# Tuning a nanobody against a DUF6664 protein

The target is a DUF6664 domain-containing protein from Eubacteriales, possibly just one domain of it. The site is mostly helical, with aromatic and aliphatic side chains among many glutamates and a few basic residues.

Target sequence: MKNDLFTDLPQRIEGNYPKLENEMLLELRKKDKDYEQIHEQFYTMEEQYPFIMEVIEGKGPVALTEEEHAILREYLALYRKMDTKEHIHIYFRGHTDALAYLKKTGMV

Starting nanobody: QVQLQESGGGLVQAGGSLRLSCAASGRTEGIDAMGWFRQAPGKEREFVAAIRWYTRVTKYVDSVKGRFTISRDNSKNTVYLEMNSLKPEDTAVYYCGATLRIPLFLSGAEEFAYWGQGTQVTVSS

Computed backbone of the complex, before any changes:
């Protein structure tokens, strides 16, 4: 085993986690067709309804109709669905990576 | 891995113009957004401009609106920052950032996982 695995592993993970996360999410995008479909719907909605980005990134205020409110809620629901799949994928990757590590070292 | 390489920095007189480029390489198929941040000596890294990859929606910090333009090249994984009417307060190291996950806020540095080495922009008075 390498020394840094047991003494500074938490610091190494924290320092590299954004890149690790991004790579795991790219993996999810390639493997999960439902996730990819939601991803495409999300960006299609963003392009179709310019008011969404005006609300999020603009200086406001932005008045929304009842229909626009419903559209914004749907947009956020798509984001949340992706977020849930991402968390599940990352969580399982933590378990499978740990098992793969232990097998490689002969501990199981 | 995504690698980012900035270019186009330099020394310019106040009122002048520069064009920064940031070329992305490696696993670029997942890029959702790219942006520019800057850091002056003794200051924290500051958001300058960003662009959503698919929709091309842009965001700028107020101090550069009307002077800077961010754009992307479809055929090259490259973003540009056209900087006009430069002021001494624009002097900083300019960093390119990229993310493979969907950013909710384009202006948040925490949304970006990959960073270039930076390019110096110096505006003399």
């Amino acid at each position: 085993m390498k020394n840094d695995l047991f003494t500074d592993l938490p610091q190494r993970i924290e320092g590299n986690y954004p890149k690790l996360e991004n790579e795991m999410l790219l993996e999810l995008r390639k493997k999960d067709k439902d996730y990819e479909q939601i991803h495409e719907q999300f960006y299609t909605m963003e392009e179709q309804y310019p008011f969404i980005m005006e609300v999020i990134e603009g200086k406001g205020p932005v008045a929304l109709t009842e229909e626009e409110h419903a559209i914004l809620r749907e947009y956020l629901a798509l984001y949340r669905k992706m977020d849930t799949k991402e968390h599940i994928h990352i969580y399982f990757r933590g378990h499978t990576d740990a098992l793969a590590y232990l097998k490689k070292t002969g501990m199981v | 891995q995504v690698q980012l390489q900035e270019s186009g920095g330099g020394l310019v007189q106040a009122g002048g113009s520069l064009r920064l480029s940031c070329a992305a390489s490696g696993r670029t198929e997942g890029i959702d957004a790219m942006g520019w941040f800057r850091q002056a000596p003794g200051k924290e890294r500051e958001f300058v401009a960003a662009i959503r990859w698919y929709t091309r929606v842009t965001k700028y910090v107020d101090s550069v609106k009307g002077r800077f333009t961010i754009s992307r090249d479809n055929s090259k994984n490259t973003v540009y920052l056209e900087m006009n009417s430069l002021k001494p307060e624009d002097t900083a190291v300019y960093y390119c950032g990229a993310t493979l996950r969907i950013p909710l806020f384009l202006s948040g540095a925490e949304e970006f996982a990959y960073w270039g080495q930076g390019t110096q922009v110096t505006v003399s008075s």

Numbering runs sequentially along each chain, not by an antibody scheme. Every structure and outcome here is computed, and nothing has been measured. Each round is compared with the working design, the best so far, and its swaps are kept only if it ranks higher.

## Round 1: R52M

R52M, in CDR2, leaves the ranking about where it was. Arg52 forms a salt bridge with the target's Glu46 and lies against its Met53, whereas methionine rests on target Tyr43. A new bridge from binder Arg101 to target Glu86 may help offset the loss.

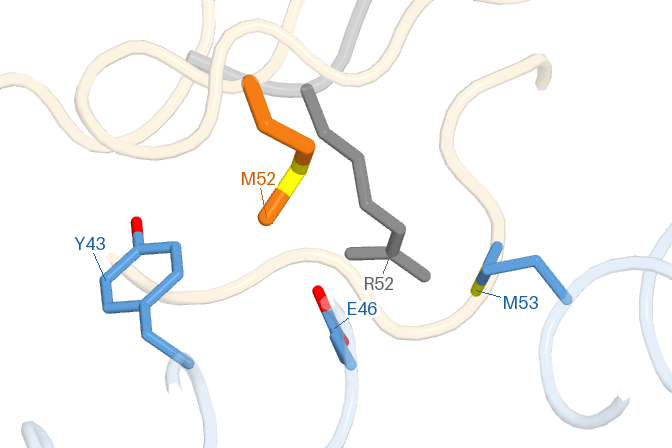
R52M near target Tyr43, Glu46 and Met53, with the old side chain gray, the new one orange and target residues blue. In every panel, a dashed line is a polar contact in that particular model; the text follows the consensus of the predictions, so the two can differ.

## Round 2: P103I

With P103I in CDR3, the design ranks higher, and the swap is kept. Proline only grazes target Tyr43, and isoleucine has no consistent contact of its own. However, binder Leu104, Phe105 and Leu106 gain packing against target Tyr75, Glu57 and Met53, respectively. Removing proline's backbone constraint may let the loop settle better.

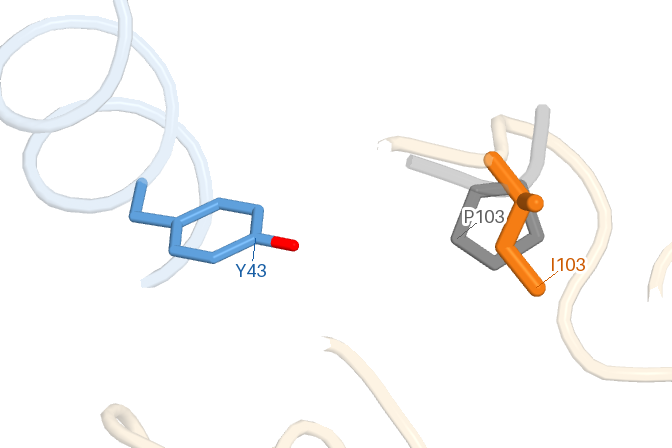
P103I beside target Tyr43.

## Round 3: L106I

L106I makes no real difference to the rank. Either CDR3 residue leans on target Met53 and hydrogen-bonds through its backbone to target Glu57, so the branching of the side chain seems unimportant.

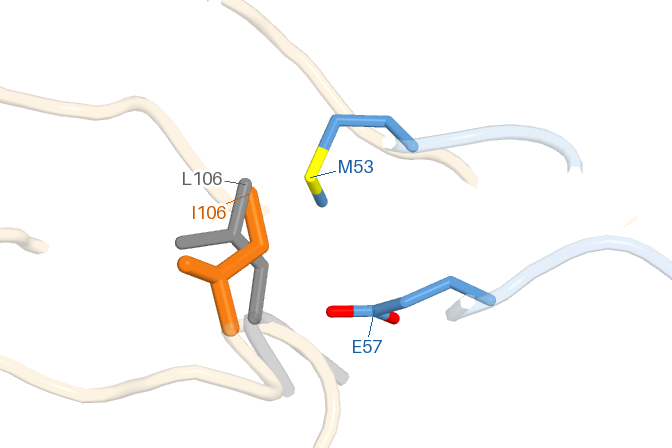
L106I with target Met53 and Glu57.

## Round 4: T99V

T99V, in CDR3, ranks lower. Threonine hydrogen-bonds to the target's Asn22, while valine, similar in shape but lacking the hydroxyl, hardly reaches it. That missing bond is the likely cost, though binder Arg52 also loses one to target Tyr43.

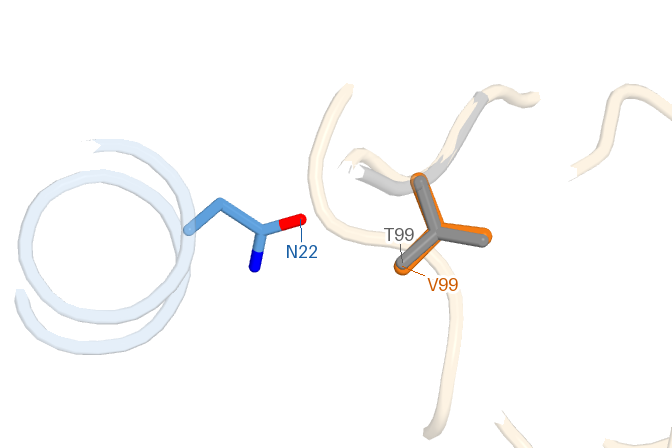
T99V next to target Asn22.

## Round 5: I102F, L106W, S107N

Together, the CDR3 swaps I102F, L106W and S107N rank about level with the working design. Phe102 keeps isoleucine's packing on target His39, Phe42 and Met82, trading Tyr79 for Tyr43. Trp106 repeats leucine's contacts. Asn107 retains the backbone bond to target Glu57 but loses serine's side-chain bond. The extra bulk brings no net benefit, though individual effects could cancel.

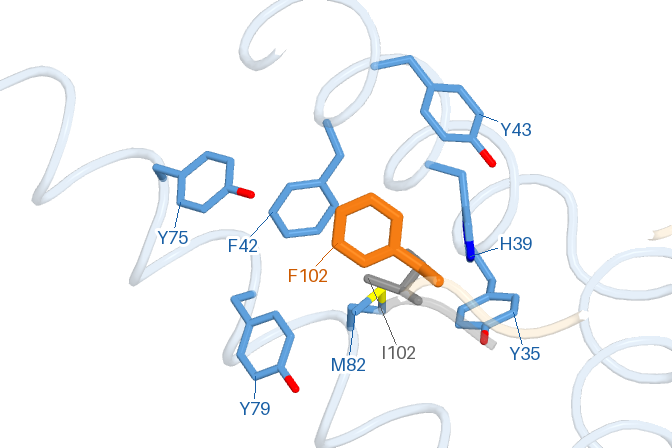
I102F among target His39, Phe42, Tyr43, Tyr79 and Met82.

## Round 6: R101K

The design ranks higher with R101K, which joins the working design. Both CDR3 side chains form a salt bridge with target Glu21 and lie along target Leu25, and lysine actually loses arginine's contacts with target Asn22. The slimmer tip may fit more easily, but the contacts don't explain the gain.

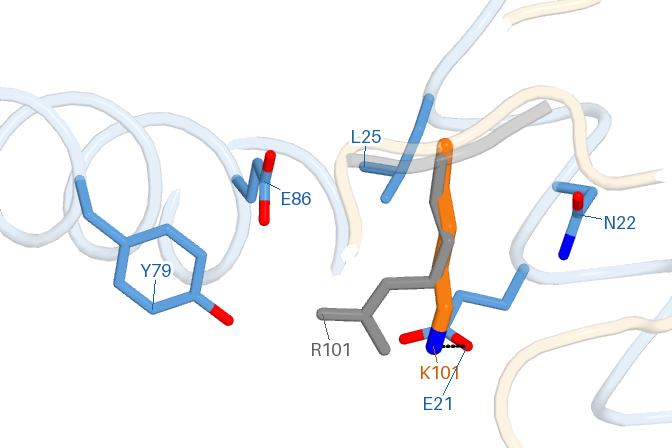
R101K near target Glu21, Asn22 and Leu25.

## Round 7: L104F

L104F lowers the rank. In CDR3, Leu104 nestles against the target's Phe42, Tyr75 and Tyr79. Phenylalanine keeps Tyr79 but exchanges the others for Ile56 and Leu76, suggesting that a rigid ring cannot sit where leucine does.

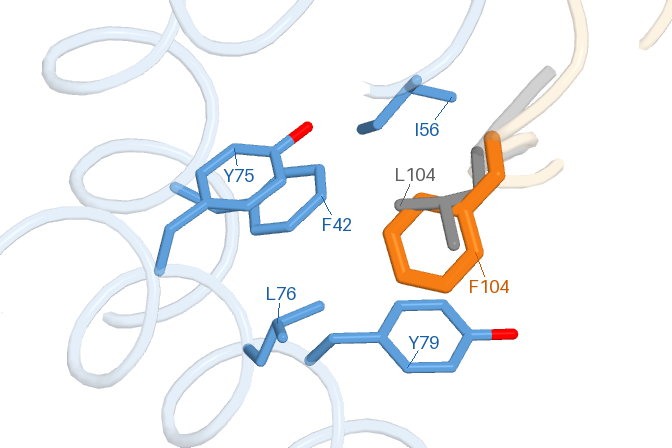
L104F amid target Phe42, Ile56, Tyr75, Leu76 and Tyr79.

## Round 8: F105L

The rank holds steady with F105L. Phenylalanine at this CDR3 position covers target Ile56 and Glu57, while leucine reaches only Glu57. The ring's contact with Ile56 appears dispensable.

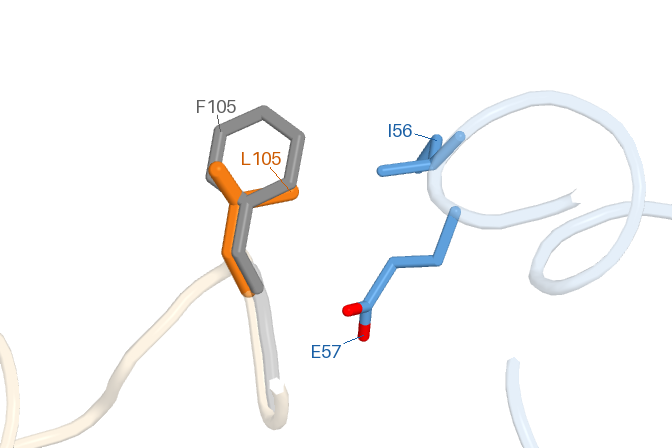
F105L beside target Ile56 and Glu57.

## Round 9: G30Q

G30Q, in CDR1, ranks lower. Glycine just brushes target Leu26 and Arg29, whereas glutamine presses on both and hydrogen-bonds to that arginine. Meanwhile, the binder's Glu29 stops packing on the target's Lys30. The loop may need glycine's flexibility more than it needs added contacts.

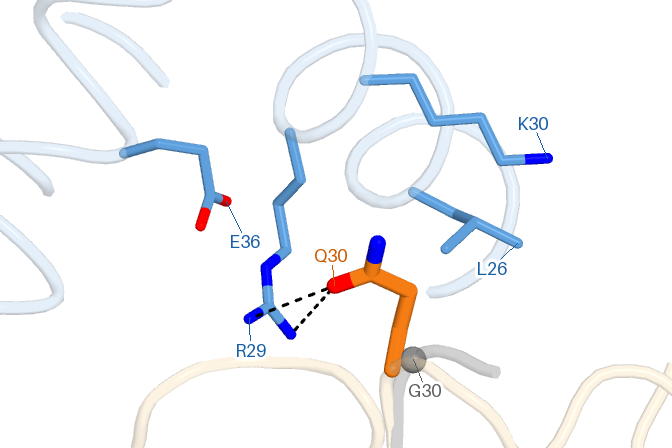
G30Q with target Leu26, Arg29 and Lys30.

## Round 10: A113D

A113D sends the design far lower in the ranking. This CDR3 alanine tucks against target Pro18 and Lys19. Aspartate keeps only Pro18 and brings a negative charge close to target Glu21, and binder Thr99 loses its bond to target Asn22. Charge repulsion in a snug spot is a plausible cause.

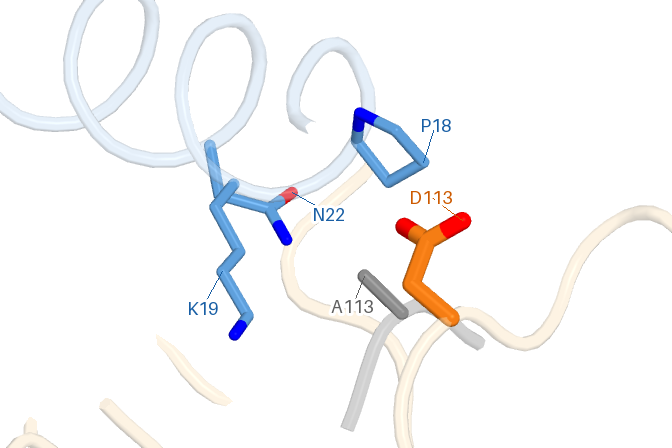
A113D near target Pro18, Lys19 and Asn22.

## Round 11: Y54K, I102V, F105R

Combining Y54K in CDR2 with I102V and F105R in CDR3 leaves the rank essentially unchanged. Tyr54 scarcely meets target Arg29, while lysine finds a salt bridge with target Glu40. Val102 preserves isoleucine's contacts, and Arg105 keeps target Glu57 but loses Ile56. Any benefit from the new bridge doesn't show in this combination.

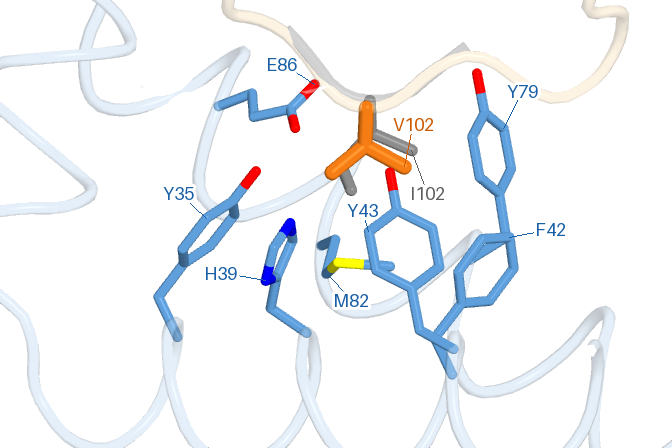
I102V surrounded by target His39, Phe42, Tyr43, Tyr79 and Met82.

## Round 12: T99G

T99G ranks far lower. As with valine, the CDR3 hydrogen bond to target Asn22 disappears. Binder Asp32 also loses its bond to target His39, and binder Leu104 leaves target Phe42. Removing the whole side chain probably loosens the loop as well.

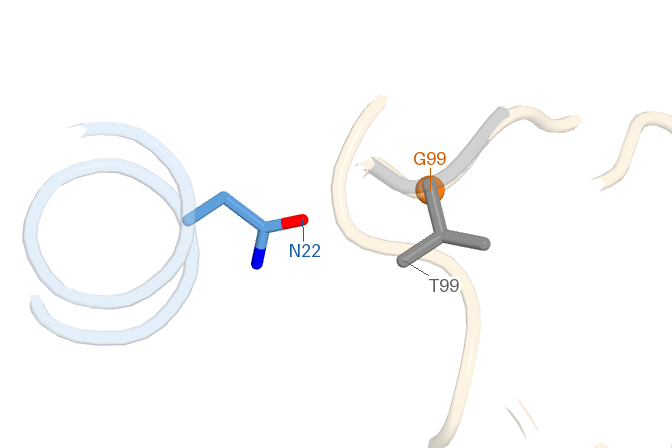
T99G beside target Asn22.

## Round 13: T99S, K101R, I103P

With T99S, K101R and I103P, all in CDR3, the design ranks far lower. Serine has a hydroxyl yet fails to hold target Asn22. Arg101 keeps the bridge to target Glu21 without lysine's packing, and Pro103 only skims target Tyr43. Binder Ile102 and Leu104 both lose aromatic partners. Since this also reverses both earlier gains, serine alone can't be blamed.

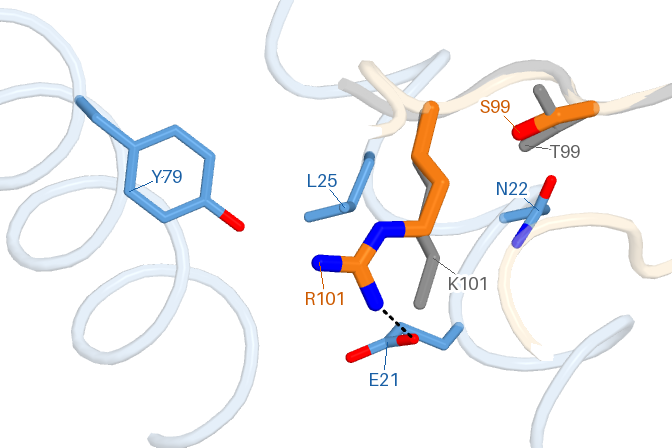
K101R and T99S with target Glu21, Asn22 and Leu25.

## Round 14: F105Y

F105Y ranks about the same as the working design. Tyrosine lies on target Ile56 and Glu57 just as phenylalanine does, and its hydroxyl finds no evident partner. This CDR3 position again looks tolerant.

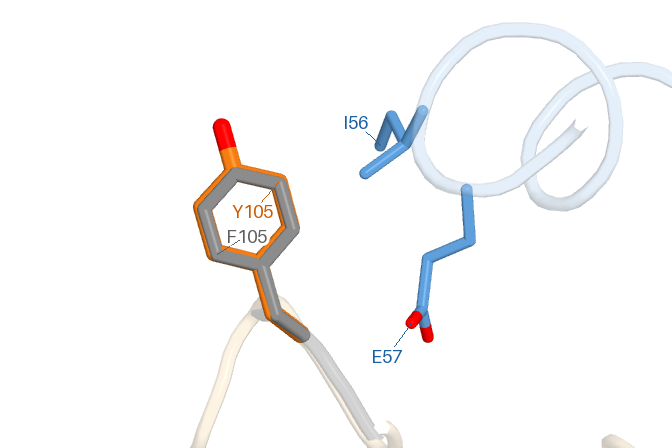
F105Y against target Ile56 and Glu57.

## Round 15: A113G

A113G ranks lower. Without alanine's methyl group, this CDR3 position makes only glancing contact with target Pro18 and Lys19, and binder Arg27 loses a salt bridge to target Glu23. Taken with the aspartate result, this suggests a need for a small, uncharged side chain that still fills the space.

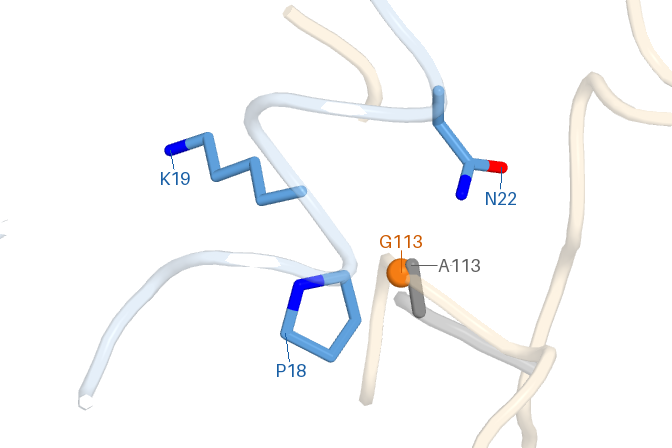
A113G near target Pro18, Lys19 and Asn22.

## Round 16: I102V

On its own, I102V has little effect on the rank. Like isoleucine, valine reaches from CDR3 to the target's His39, Phe42, Tyr43, Tyr79 and Met82. This largely aromatic patch seems content with either branched hydrophobic residue.

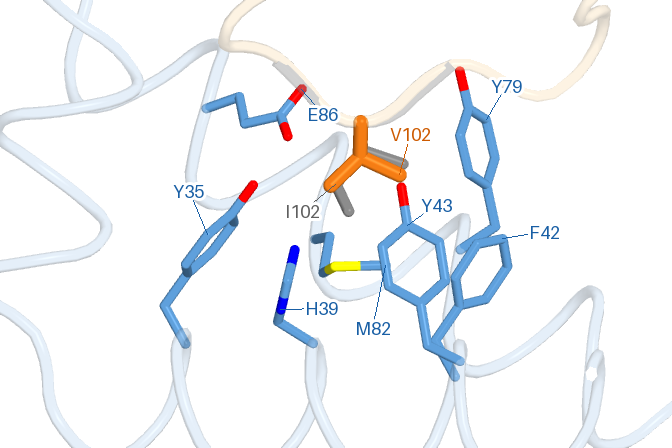
I102V within target His39, Phe42, Tyr43, Tyr79 and Met82.

## Round 17: Y114R

The design ranks far lower with Y114R. Tyr114, at the end of CDR3, rests on target Lys19 and Asn22 and hydrogen-bonds to target Glu23. Arginine holds no lasting contact, and binder Thr99 loses its bond to Asn22 too. The flat ring probably anchors this edge in a way that a flexible, charged chain cannot.

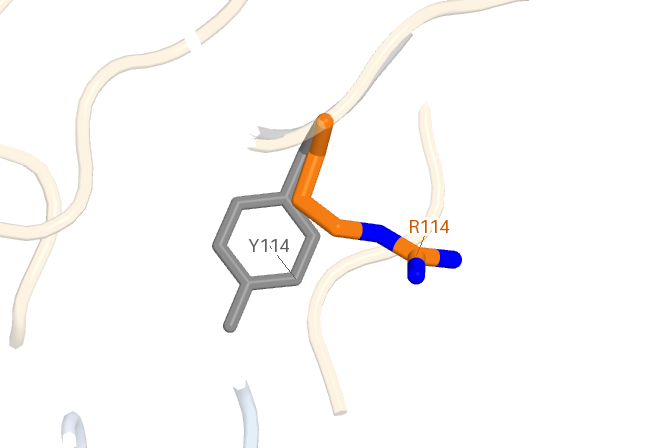
Y114R, with the old binder laid onto the new pose and no target residue close enough to draw.

## Round 18: E29D, Y54K, F105L

E29D in CDR1, Y54K in CDR2 and F105L in CDR3 together rank higher, and all three are carried forward. Asp29 keeps glutamate's salt bridge to target Lys30 without its packing. Lys54 replaces a marginal tyrosine contact with a bridge to target Glu40, and Leu105 keeps target Glu57 while giving up Ile56. Elsewhere, the backbone of binder Leu100 gains a bond to target Arg29.

F105L was neutral alone and Y54K was part of a neutral combination, so no single swap can take the credit.

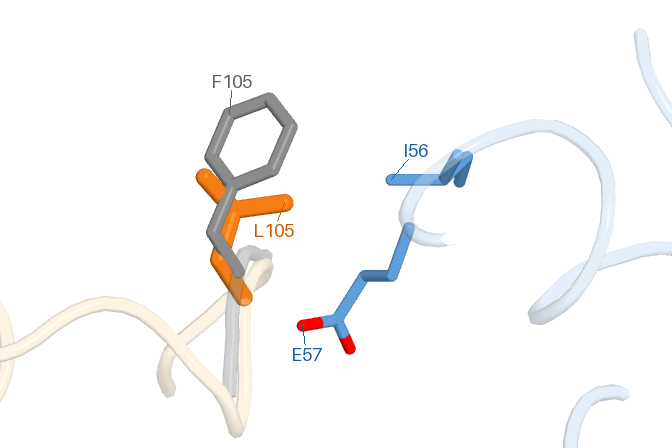
F105L with target Ile56 and Glu57.

## Round 19: D29Y

D29Y drops the design far lower. Tyrosine lies against target Leu26 and Lys30 but cannot replace the CDR1 aspartate's salt bridge to that lysine. Binder Asp32 also loses its bridge to target Arg29. This basic patch appears to prefer an acidic partner to a bulky ring.

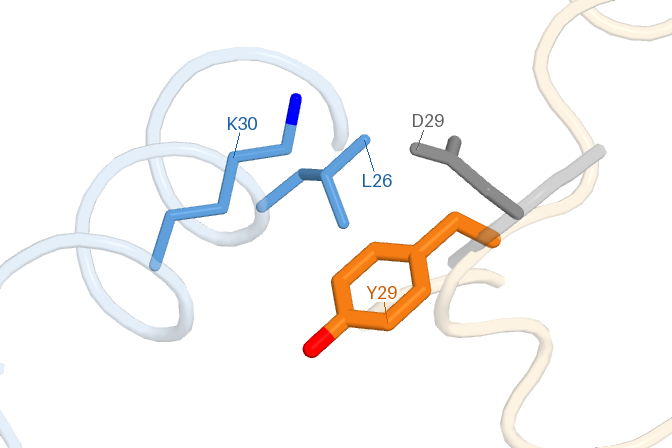
D29Y beside target Leu26 and Lys30.

## What this target wants

The best design comes from round 18 and carries E29D, Y54K, R101K, P103I and F105L. It ranks far higher than the start, although its predicted interface is only moderately confident.

Final nanobody: QVQLQESGGGLVQAGGSLRLSCAASGRTDGIDAMGWFRQAPGKEREFVAAIRWKTRVTKYVDSVKGRFTISRDNSKNTVYLEMNSLKPEDTAVYYCGATLKIILLLSGAEEFAYWGQGTQVTVSS

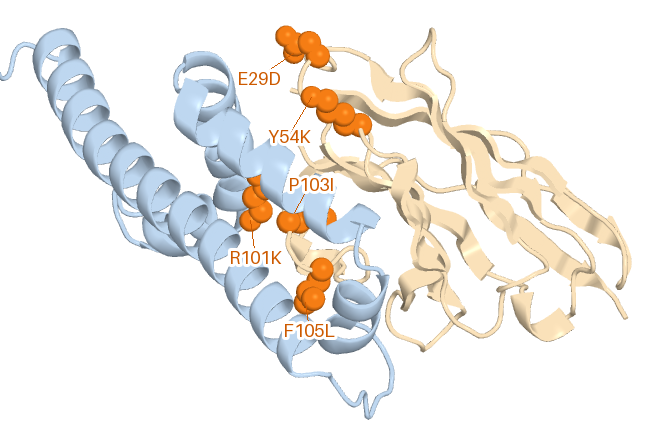
The final complex, with the target pale blue, the binder pale orange and side chains that differ from the start as orange spheres.

The predictions favor a CDR3 that grips the region around target Asn22. That means threonine at binder position 99 for the hydrogen bond, lysine at 101 facing target Glu21, a compact alanine at 113 and a tyrosine ring at 114. Against the target's aromatic patch, they favor isoleucine or valine at binder 102 and leucine at 104, with isoleucine preferred to proline between them. Binder positions 105 and 106 accept several hydrophobic side chains, with the backbone of 106 bonding to target Glu57.

Around this core, the modelled charges are complementary. Binder Asp29 and Asp32 face target Lys30 and Arg29, while binder Arg52 and Lys54 face target Glu46 and Glu40, though Arg52 can be replaced by methionine at little predicted cost.

On the binder, the predictions argue against losing the threonine at 99, putting an acid or glycine at 113, replacing the ring at 114 with arginine, placing aromatic bulk at 29 or 104, and exchanging Gly30 for glutamine.